# Mutations in a nanobody modelled against a Paenibacillus cupin domain

The target was a cupin domain-containing protein from Paenibacillus, and the sequence used may be only one domain of it. The site was a largely hydrophobic face of β-strands, edged by loops and charged side chains. All structures and binding outcomes described here came from computational prediction, and none was measured experimentally.

Target sequence: MSLACLNHLQPAVSGAGLEGTLFIAQDVNLYLSRLEKGQQLDYPQQEERRTHIYVVSGHVEVTCQDGNFQLGPGDAARIHKSCHLKLQATGNEDVSELVLADLS

Starting nanobody (VHH) sequence: QVQLVESGGGLVQAGGSLRLSCAASGRTSSIKVMGWFRQAPGKERESVAAISWSGGSTHYADSVKGRFTISRDNSKNTVYLQMNSLKPEDTAVYYCAAIDVDLDDDEDLSLYWGQGTQVTVSS

In silico complex, binder last:
């Protein structure tokens, strides 16, 4: 198992042409991430963008300035306003896996 | 509604090869990425490989880089996972996934899953 994608957002699809990511021409940035238990990531959402998060496995808490969301397997959240997101693995699982889409 | 049908799993000796296939049908116009996840007994489901639907760009888990290749048929609705140099730790149920992003809908991100195909690698 590679540790390169643990506790980090791994770009998978990018409409912005990010190096090392899959590109799609519809202005979508798509990330895959695996978080070890208790680990946290920050995602600074840019203005005029939306963020959607889908949890594949495990449990993830998504925190924005004015609230938080608890997500388990198959759950999703949509964040329509500019905020600095924090994503934290909160369950008892060794690893949680999620998809994050950053949309225009 | 997107429907995904996997095939190609089976039993193979370590060092061997298998090719998995996944055919997508239904409302496929909003699919942005197709890929493969796997789940070994007692473990969580993990990503293996992904390919963009329109551009042919690929991504791989580090544990499979250099051994696995994801590709897409020119007919546009089928993806493949060529698995070479298989190891016992590759034993898992392999699930095809489609990541659908509908920019015109309030529920923009959806993941669709196949039923899975068993890959067993014996030593």
């Amino acid at each position: 198992m590679s540790l390169a994608c643990l506790n980090h957002l791994q770009p998978a699809v990018s409409g912005a042409g990010l190096e090392g990511t899959l590109f799609i021409a519809q202005d979508v940035n798509l990330y895959l991430s695996r978080l070890e238990k208790g680990q946290q990531l920050d995602y600074p959402q840019q203005e005029e963008r939306r963020t959607h998060i889908y949890v594949v496995s495990g449990h993830v808490e998504v925190t924005c300035q004015d609230g938080n969301f608890q997500l388990g397997p198959g759950d999703a959240a949509r964040i329509h306003k500019s905020c600095h997101l924090k994503l934290q693995a909160t369950g008892n699982e060794d690893v949680s896996e999620l998809v994050l889409a950053d949309l225009s | 509604q997107v429907q995904l049908v996997e095939s190609g799993g089976g039993l193979v000796q370590a060092g061997g090869s298998l090719r998995l296939s996944c055919a997508a049908s239904g409302r496929t116009s909003s699919i942005k990425v197709m890929g493969w996840f796997r789940q070994a007994p007692g473990k969580e489901r993990e990503s293996v490989a992904a390919i963009s639907w329109s551009g042919g760009s690929t991504h791989y888990a580090d544990s499979v880089k250099g051994r696995f290749t994801i590709s897409r048929d020119n007919s546009k609705n089928t993806v493949y996972l060529q698995m070479n140099s298989l190891k016992p730790e590759d034993t898992a149920v392999y699930y095809c996934a489609a990541i659908d992003v509908d920019l015109d809908d309030d529920e923009d991100l959806s993941l669709y899953w196949g039923q899975g195909t068993q890959v067993t690698v014996s030593s």

Residues are numbered sequentially along each chain, not by an antibody scheme. In the starting model, the binder's CDR3 lay across target Leu30, His52, Tyr54, Val99 and Leu103, while its framework met target Arg34, Val56, Ser57 and Glu97. Each variant carried one binder mutation and was compared with the reference, the best design up to that point, which was initially the starting nanobody.

## V101I

The V101I variant came out behind in the prediction. Binder Val101, in CDR3, had packed against target Leu103, but with isoleucine the complex could not be modelled with confidence. Both side chains are hydrophobic and β-branched, so the extra carbon may simply have lacked room.

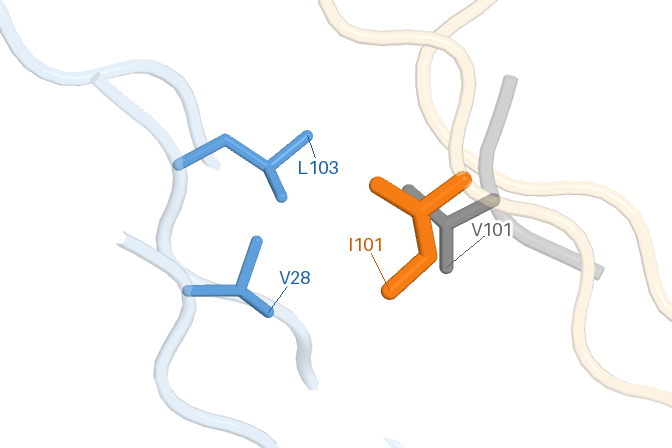
V101I beside target Val28 and Leu103, with the old side chain in gray, the new one in orange and target residues in blue. Dashes in these pictures mark polar contacts in a single prediction; the text follows the consensus of the predictions, so the two can differ.

## E107Y

Predicted affinity was lower with E107Y. Binder Glu107, in CDR3, had only grazed target Arg78, and the variant gave no reliable binding geometry. The bulky ring may have been hard to accommodate, although so faint an original contact left the cause uncertain.

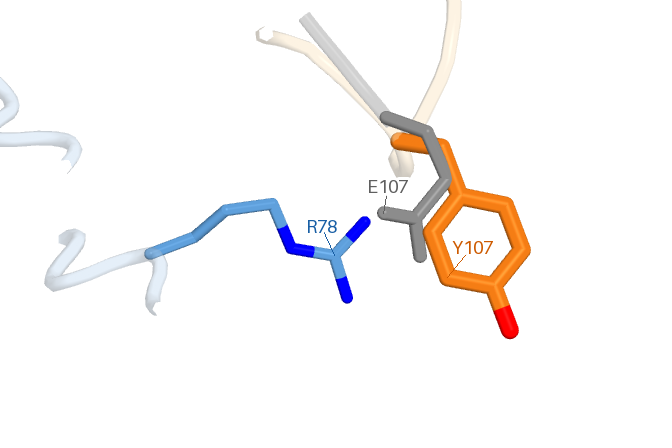
E107Y shown with target Arg78.

## D108I

D108I weakened predicted binding. In the reference, CDR3 residue Asp108 lay at the fringe of target His52 and Arg78, whereas the isoleucine variant had no dependable placement. A small acidic residue plausibly suited this polar, basic edge better than a branched hydrocarbon.

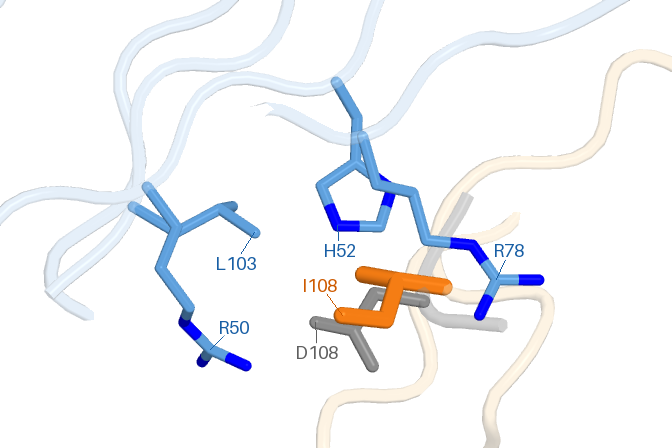
D108I among target Arg50, His52, Arg78 and Leu103.

## D105P

With D105P, predicted affinity was essentially unchanged. Binder Asp105, in CDR3, had brushed target Arg78; Pro105 hydrogen-bonded through its backbone to target Arg78 and His80, and the binder shifted position. Binder Val101, Asp102 and Leu103 gained packing on target Val28, Gln26 and His52, respectively. Meanwhile, binder Lys32 lost its hydrogen bond to target Gln26, and binder Val33 left target Val13. These changes may have offset each other, and the starting design remained the reference.

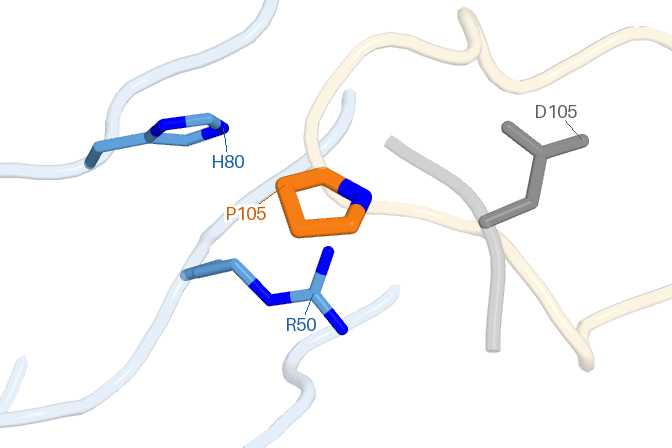
D105P with target Arg50 and His80, the old binder superimposed on the new pose.

## D106R

The prediction placed D106R behind the reference. The backbone of binder Asp106, in CDR3, had hydrogen-bonded to target Arg78, and no trustworthy pose emerged with arginine. Although that bond did not use the side chain, a long, positively charged residue might have been repelled by the target's arginine.

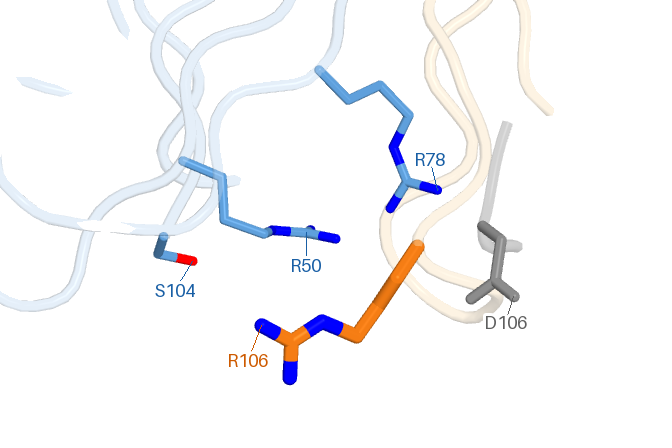
D106R near target Arg50, Arg78 and Ser104, with the variant overlaid on the earlier design's pose.

## L109V

Predicted binding was weaker for L109V. Binder Leu109, in CDR3, had nestled against target His52, Tyr54 and Val99, while the valine variant could not be placed convincingly. Valine is shorter and branches closer to the backbone, so it probably filled this patch less well.

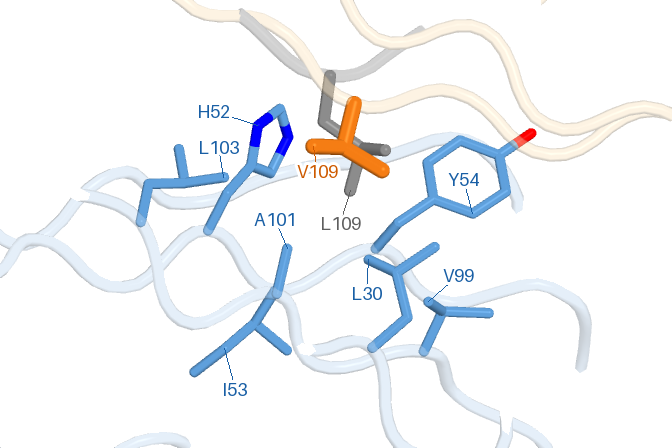
L109V surrounded by target Leu30, His52, Ile53, Tyr54, Val99, Ala101 and Leu103.

## G55D

G55D came out ahead in the prediction and became the reference. Neither glycine nor aspartate at this CDR2 position kept a steady contact with the target. The binder nevertheless shifted, losing the hydrogen bond from its Lys32 to target Gln26 and the packing of its Val33 and His59 on target Val13 and Gln10, respectively. The contacts did not explain the gain. Aspartate is less flexible than glycine and may have acted through the shape of the loop.

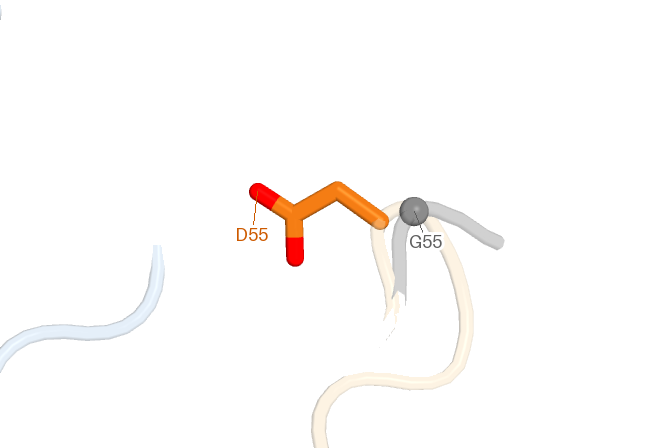
G55D, with no target residue near enough to be drawn.

## S52W on the G55D background

Predicted affinity was much lower with S52W. Binder Ser52, in CDR2, had packed against target Phe23, and the tryptophan variant yielded no credible pose. An aromatic neighbour can favor a second ring, but space that held a serine was probably too tight for an indole.

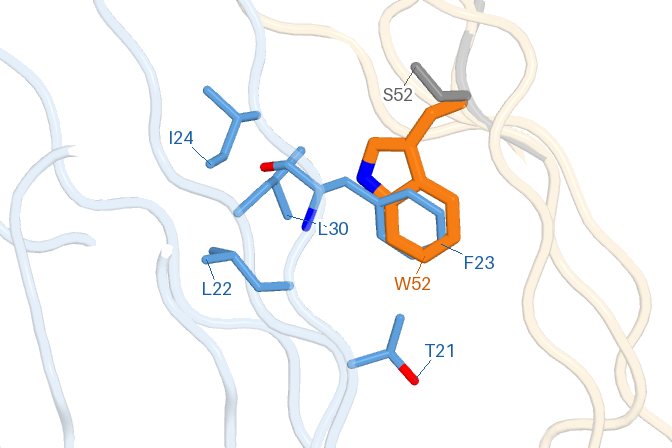
S52W with target Thr21, Leu22, Phe23, Ile24 and Leu30, the variant superimposed on the earlier design's pose.

## L111V

L111V strengthened predicted binding, making G55D/L111V the reference. Binder Leu111, in CDR3, had packed on target Tyr54 and Val99; valine kept only the Tyr54 contact. At target Leu30, binder Val33 replaced binder Lys32 as a packing partner. Valine favors extended backbone conformations and may have let this end of the loop settle better, though the contacts alone did not show why it helped.

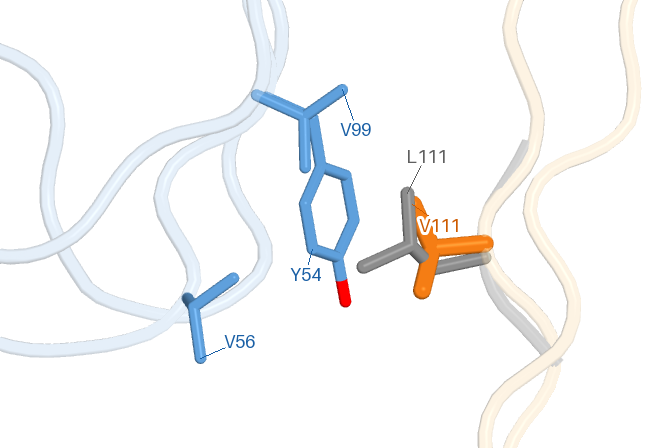
L111V next to target Tyr54, Val56 and Val99.

## E107G

Predicted affinity was higher with E107G, which was carried forward to give the reference G55D/E107G/L111V. Binder Glu107 had by then made only glancing contact with target His52, and Gly107 lay lightly against target Arg50, His52 and Leu103. The backbone of neighbouring binder Asp106 gained a hydrogen bond to target Arg50, while binder Val33 lost its packing on target Leu30. Removing the side chain may have let CDR3 bend closer to the target. That would also fit the weaker prediction for tyrosine at this position.

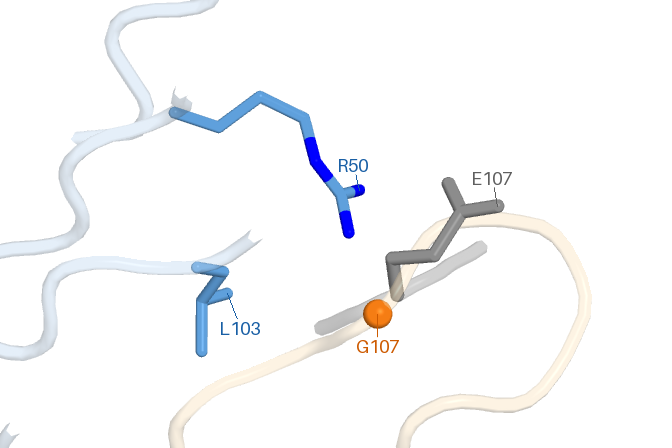
E107G beside target Arg50 and Leu103.

## S52W on the G55D/E107G/L111V background

On this background, S52W came out far behind in the prediction. Binder Ser52 now made only marginal contact with target Val13, and tryptophan again left the binding geometry unresolved. The same result in different surroundings suggested a lack of room at this position, possibly within the nanobody itself.

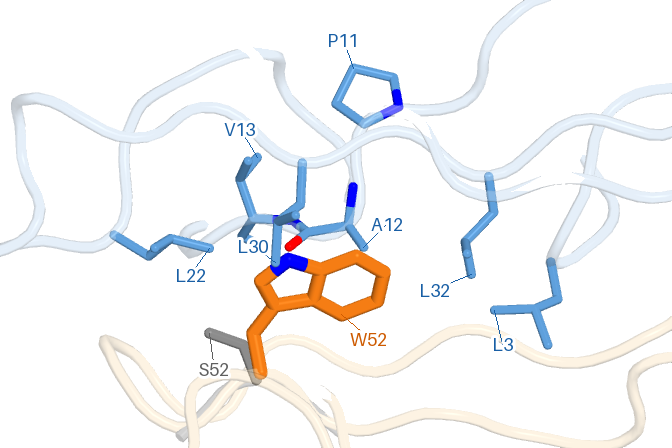
S52W overlaid on the earlier design's pose, with target Leu3, Pro11, Ala12, Val13, Leu22, Leu30 and Leu32.

## L109F

Predicted binding was much weaker for L109F. In the reference, binder Leu109 packed on target His52, Ile53, Val99 and Ala101, and its backbone hydrogen-bonded to that histidine. Phenylalanine kept most of the packing but exchanged target Ile53 for Tyr54 and lost the hydrogen bond. Binder Val33 regained target Leu30, but binder Leu103 left target Val28, and binder Glu44 lost its hydrogen bond to the backbone of target Gly58. The ring probably propped the loop out of position. Together with L109V, this pointed to a patch matched to leucine's size and shape.

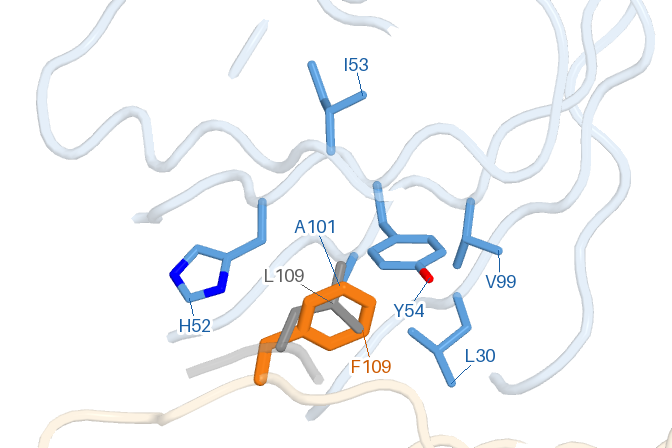
L109F among target Leu30, His52, Ile53, Tyr54, Val99 and Ala101.

## S57G

S57G left predicted binding about level, and the reference was kept. Binder Ser57, in CDR2, had no persistent target contact, and glycine only skimmed target Phe23. The serine side chain appeared to contribute little in this pose.

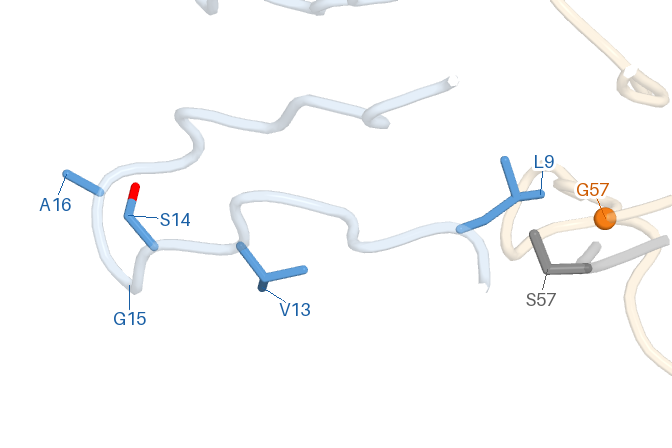
S57G with target Leu9, Val13, Ser14, Gly15 and Ala16.

## V33Y

With V33Y, predicted affinity was far lower. Binder Val33, in CDR1, had lain loosely beside target Ala12 and Leu30. Tyrosine packed on both, but binder Leu109 lost its contact with target Ile53. Added bulk under CDR1 may have disturbed the seating of CDR3, at a cost greater than the local gain.

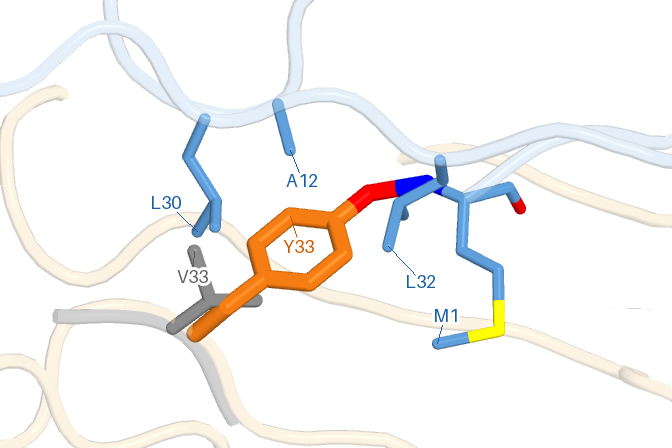
V33Y near target Met1, Ala12, Leu30 and Leu32.

## S54I

The S54I variant fell behind the reference in the prediction. Binder Ser54, in CDR2, had scarcely reached target Leu22. Isoleucine packed on target Val13 instead, while the hydrogen bond from binder Glu44 to the backbone of target Gly58 disappeared. The new hydrophobic contact may have tilted the binder slightly, loosening the framework side of the interface.

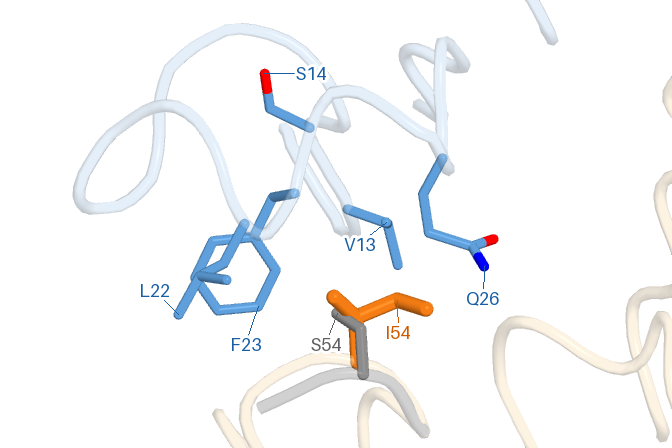
S54I with target Val13, Ser14, Leu22, Phe23 and Gln26.

## I99A

I99A lowered predicted affinity. Binder Ile99, in CDR3, had packed against target Leu30 and Val99, whereas alanine made only faint contact with target Leu30. Binder Val33 gained packing on that leucine, but binder Leu109 left target Ile53 and binder Glu44 lost its bond to target Gly58. The truncation probably left a gap in the hydrophobic centre of the interface.

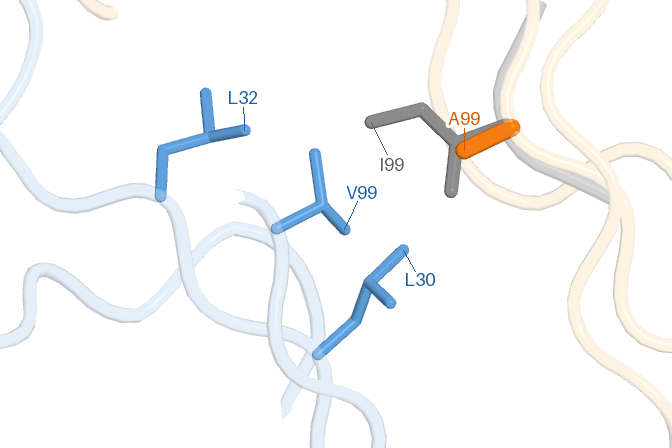
I99A facing target Leu30, Leu32 and Val99.

## Final design

The best design was G55D/E107G/L111V. It came out far ahead of the starting nanobody in the prediction, although its modelled interface was only moderately certain.

Final nanobody sequence: QVQLVESGGGLVQAGGSLRLSCAASGRTSSIKVMGWFRQAPGKERESVAAISWSDGSTHYADSVKGRFTISRDNSKNTVYLQMNSLKPEDTAVYYCAAIDVDLDDDGDLSVYWGQGTQVTVSS

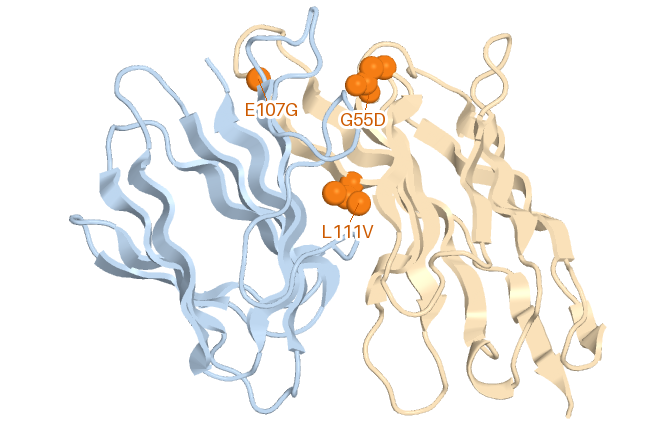
The whole final complex, with the target in pale blue, the binder in pale orange and side chains that differ from the start as orange spheres.

## What the target wants from a binder

The predictions favored medium-sized aliphatic side chains in CDR3, lying on the target's strand face. Binder Ile99 covered target Leu30 and Val99, and binder Val101 covered target Val28, Leu30 and Leu103. Binder Leu109 packed on target His52, Ile53, Val99 and Ala101, and binder Val111 on target Tyr54. Size appeared critical: isoleucine was preferred to alanine at binder position 99, valine to isoleucine at 101, leucine to both valine and phenylalanine at 109, and valine to leucine at 111.

Near the target's basic edge, the predictions favored Asp106, Gly107 and Asp108 in the binder, with backbone hydrogen bonds from binder Asp106 to target Arg50 and from binder Leu109 to target His52. In CDR2, they favored aspartate over glycine at position 55, despite its lack of steady contact.

The framework supplied the other side of the modelled interface, although it was never mutated. Binder Phe37 and Trp113 packed on target Val56, and binder Glu46 formed a salt bridge with target Arg34. Binder Glu44, Arg45, Ser47, Tyr60 and Trp113 hydrogen-bonded to target Gly58, Ser57, Glu97, Leu3 and Tyr54, respectively. Binder Glu44 also sat near the like charge of target Glu93, a possible liability that went untested.

The predictions disfavored large aromatics at binder positions 33, 52, 107 and 109, arginine at 106, and isoleucine at 54 and 108. Overall, they favored a close fit of CDR3 to the strand face over extra bulk around it.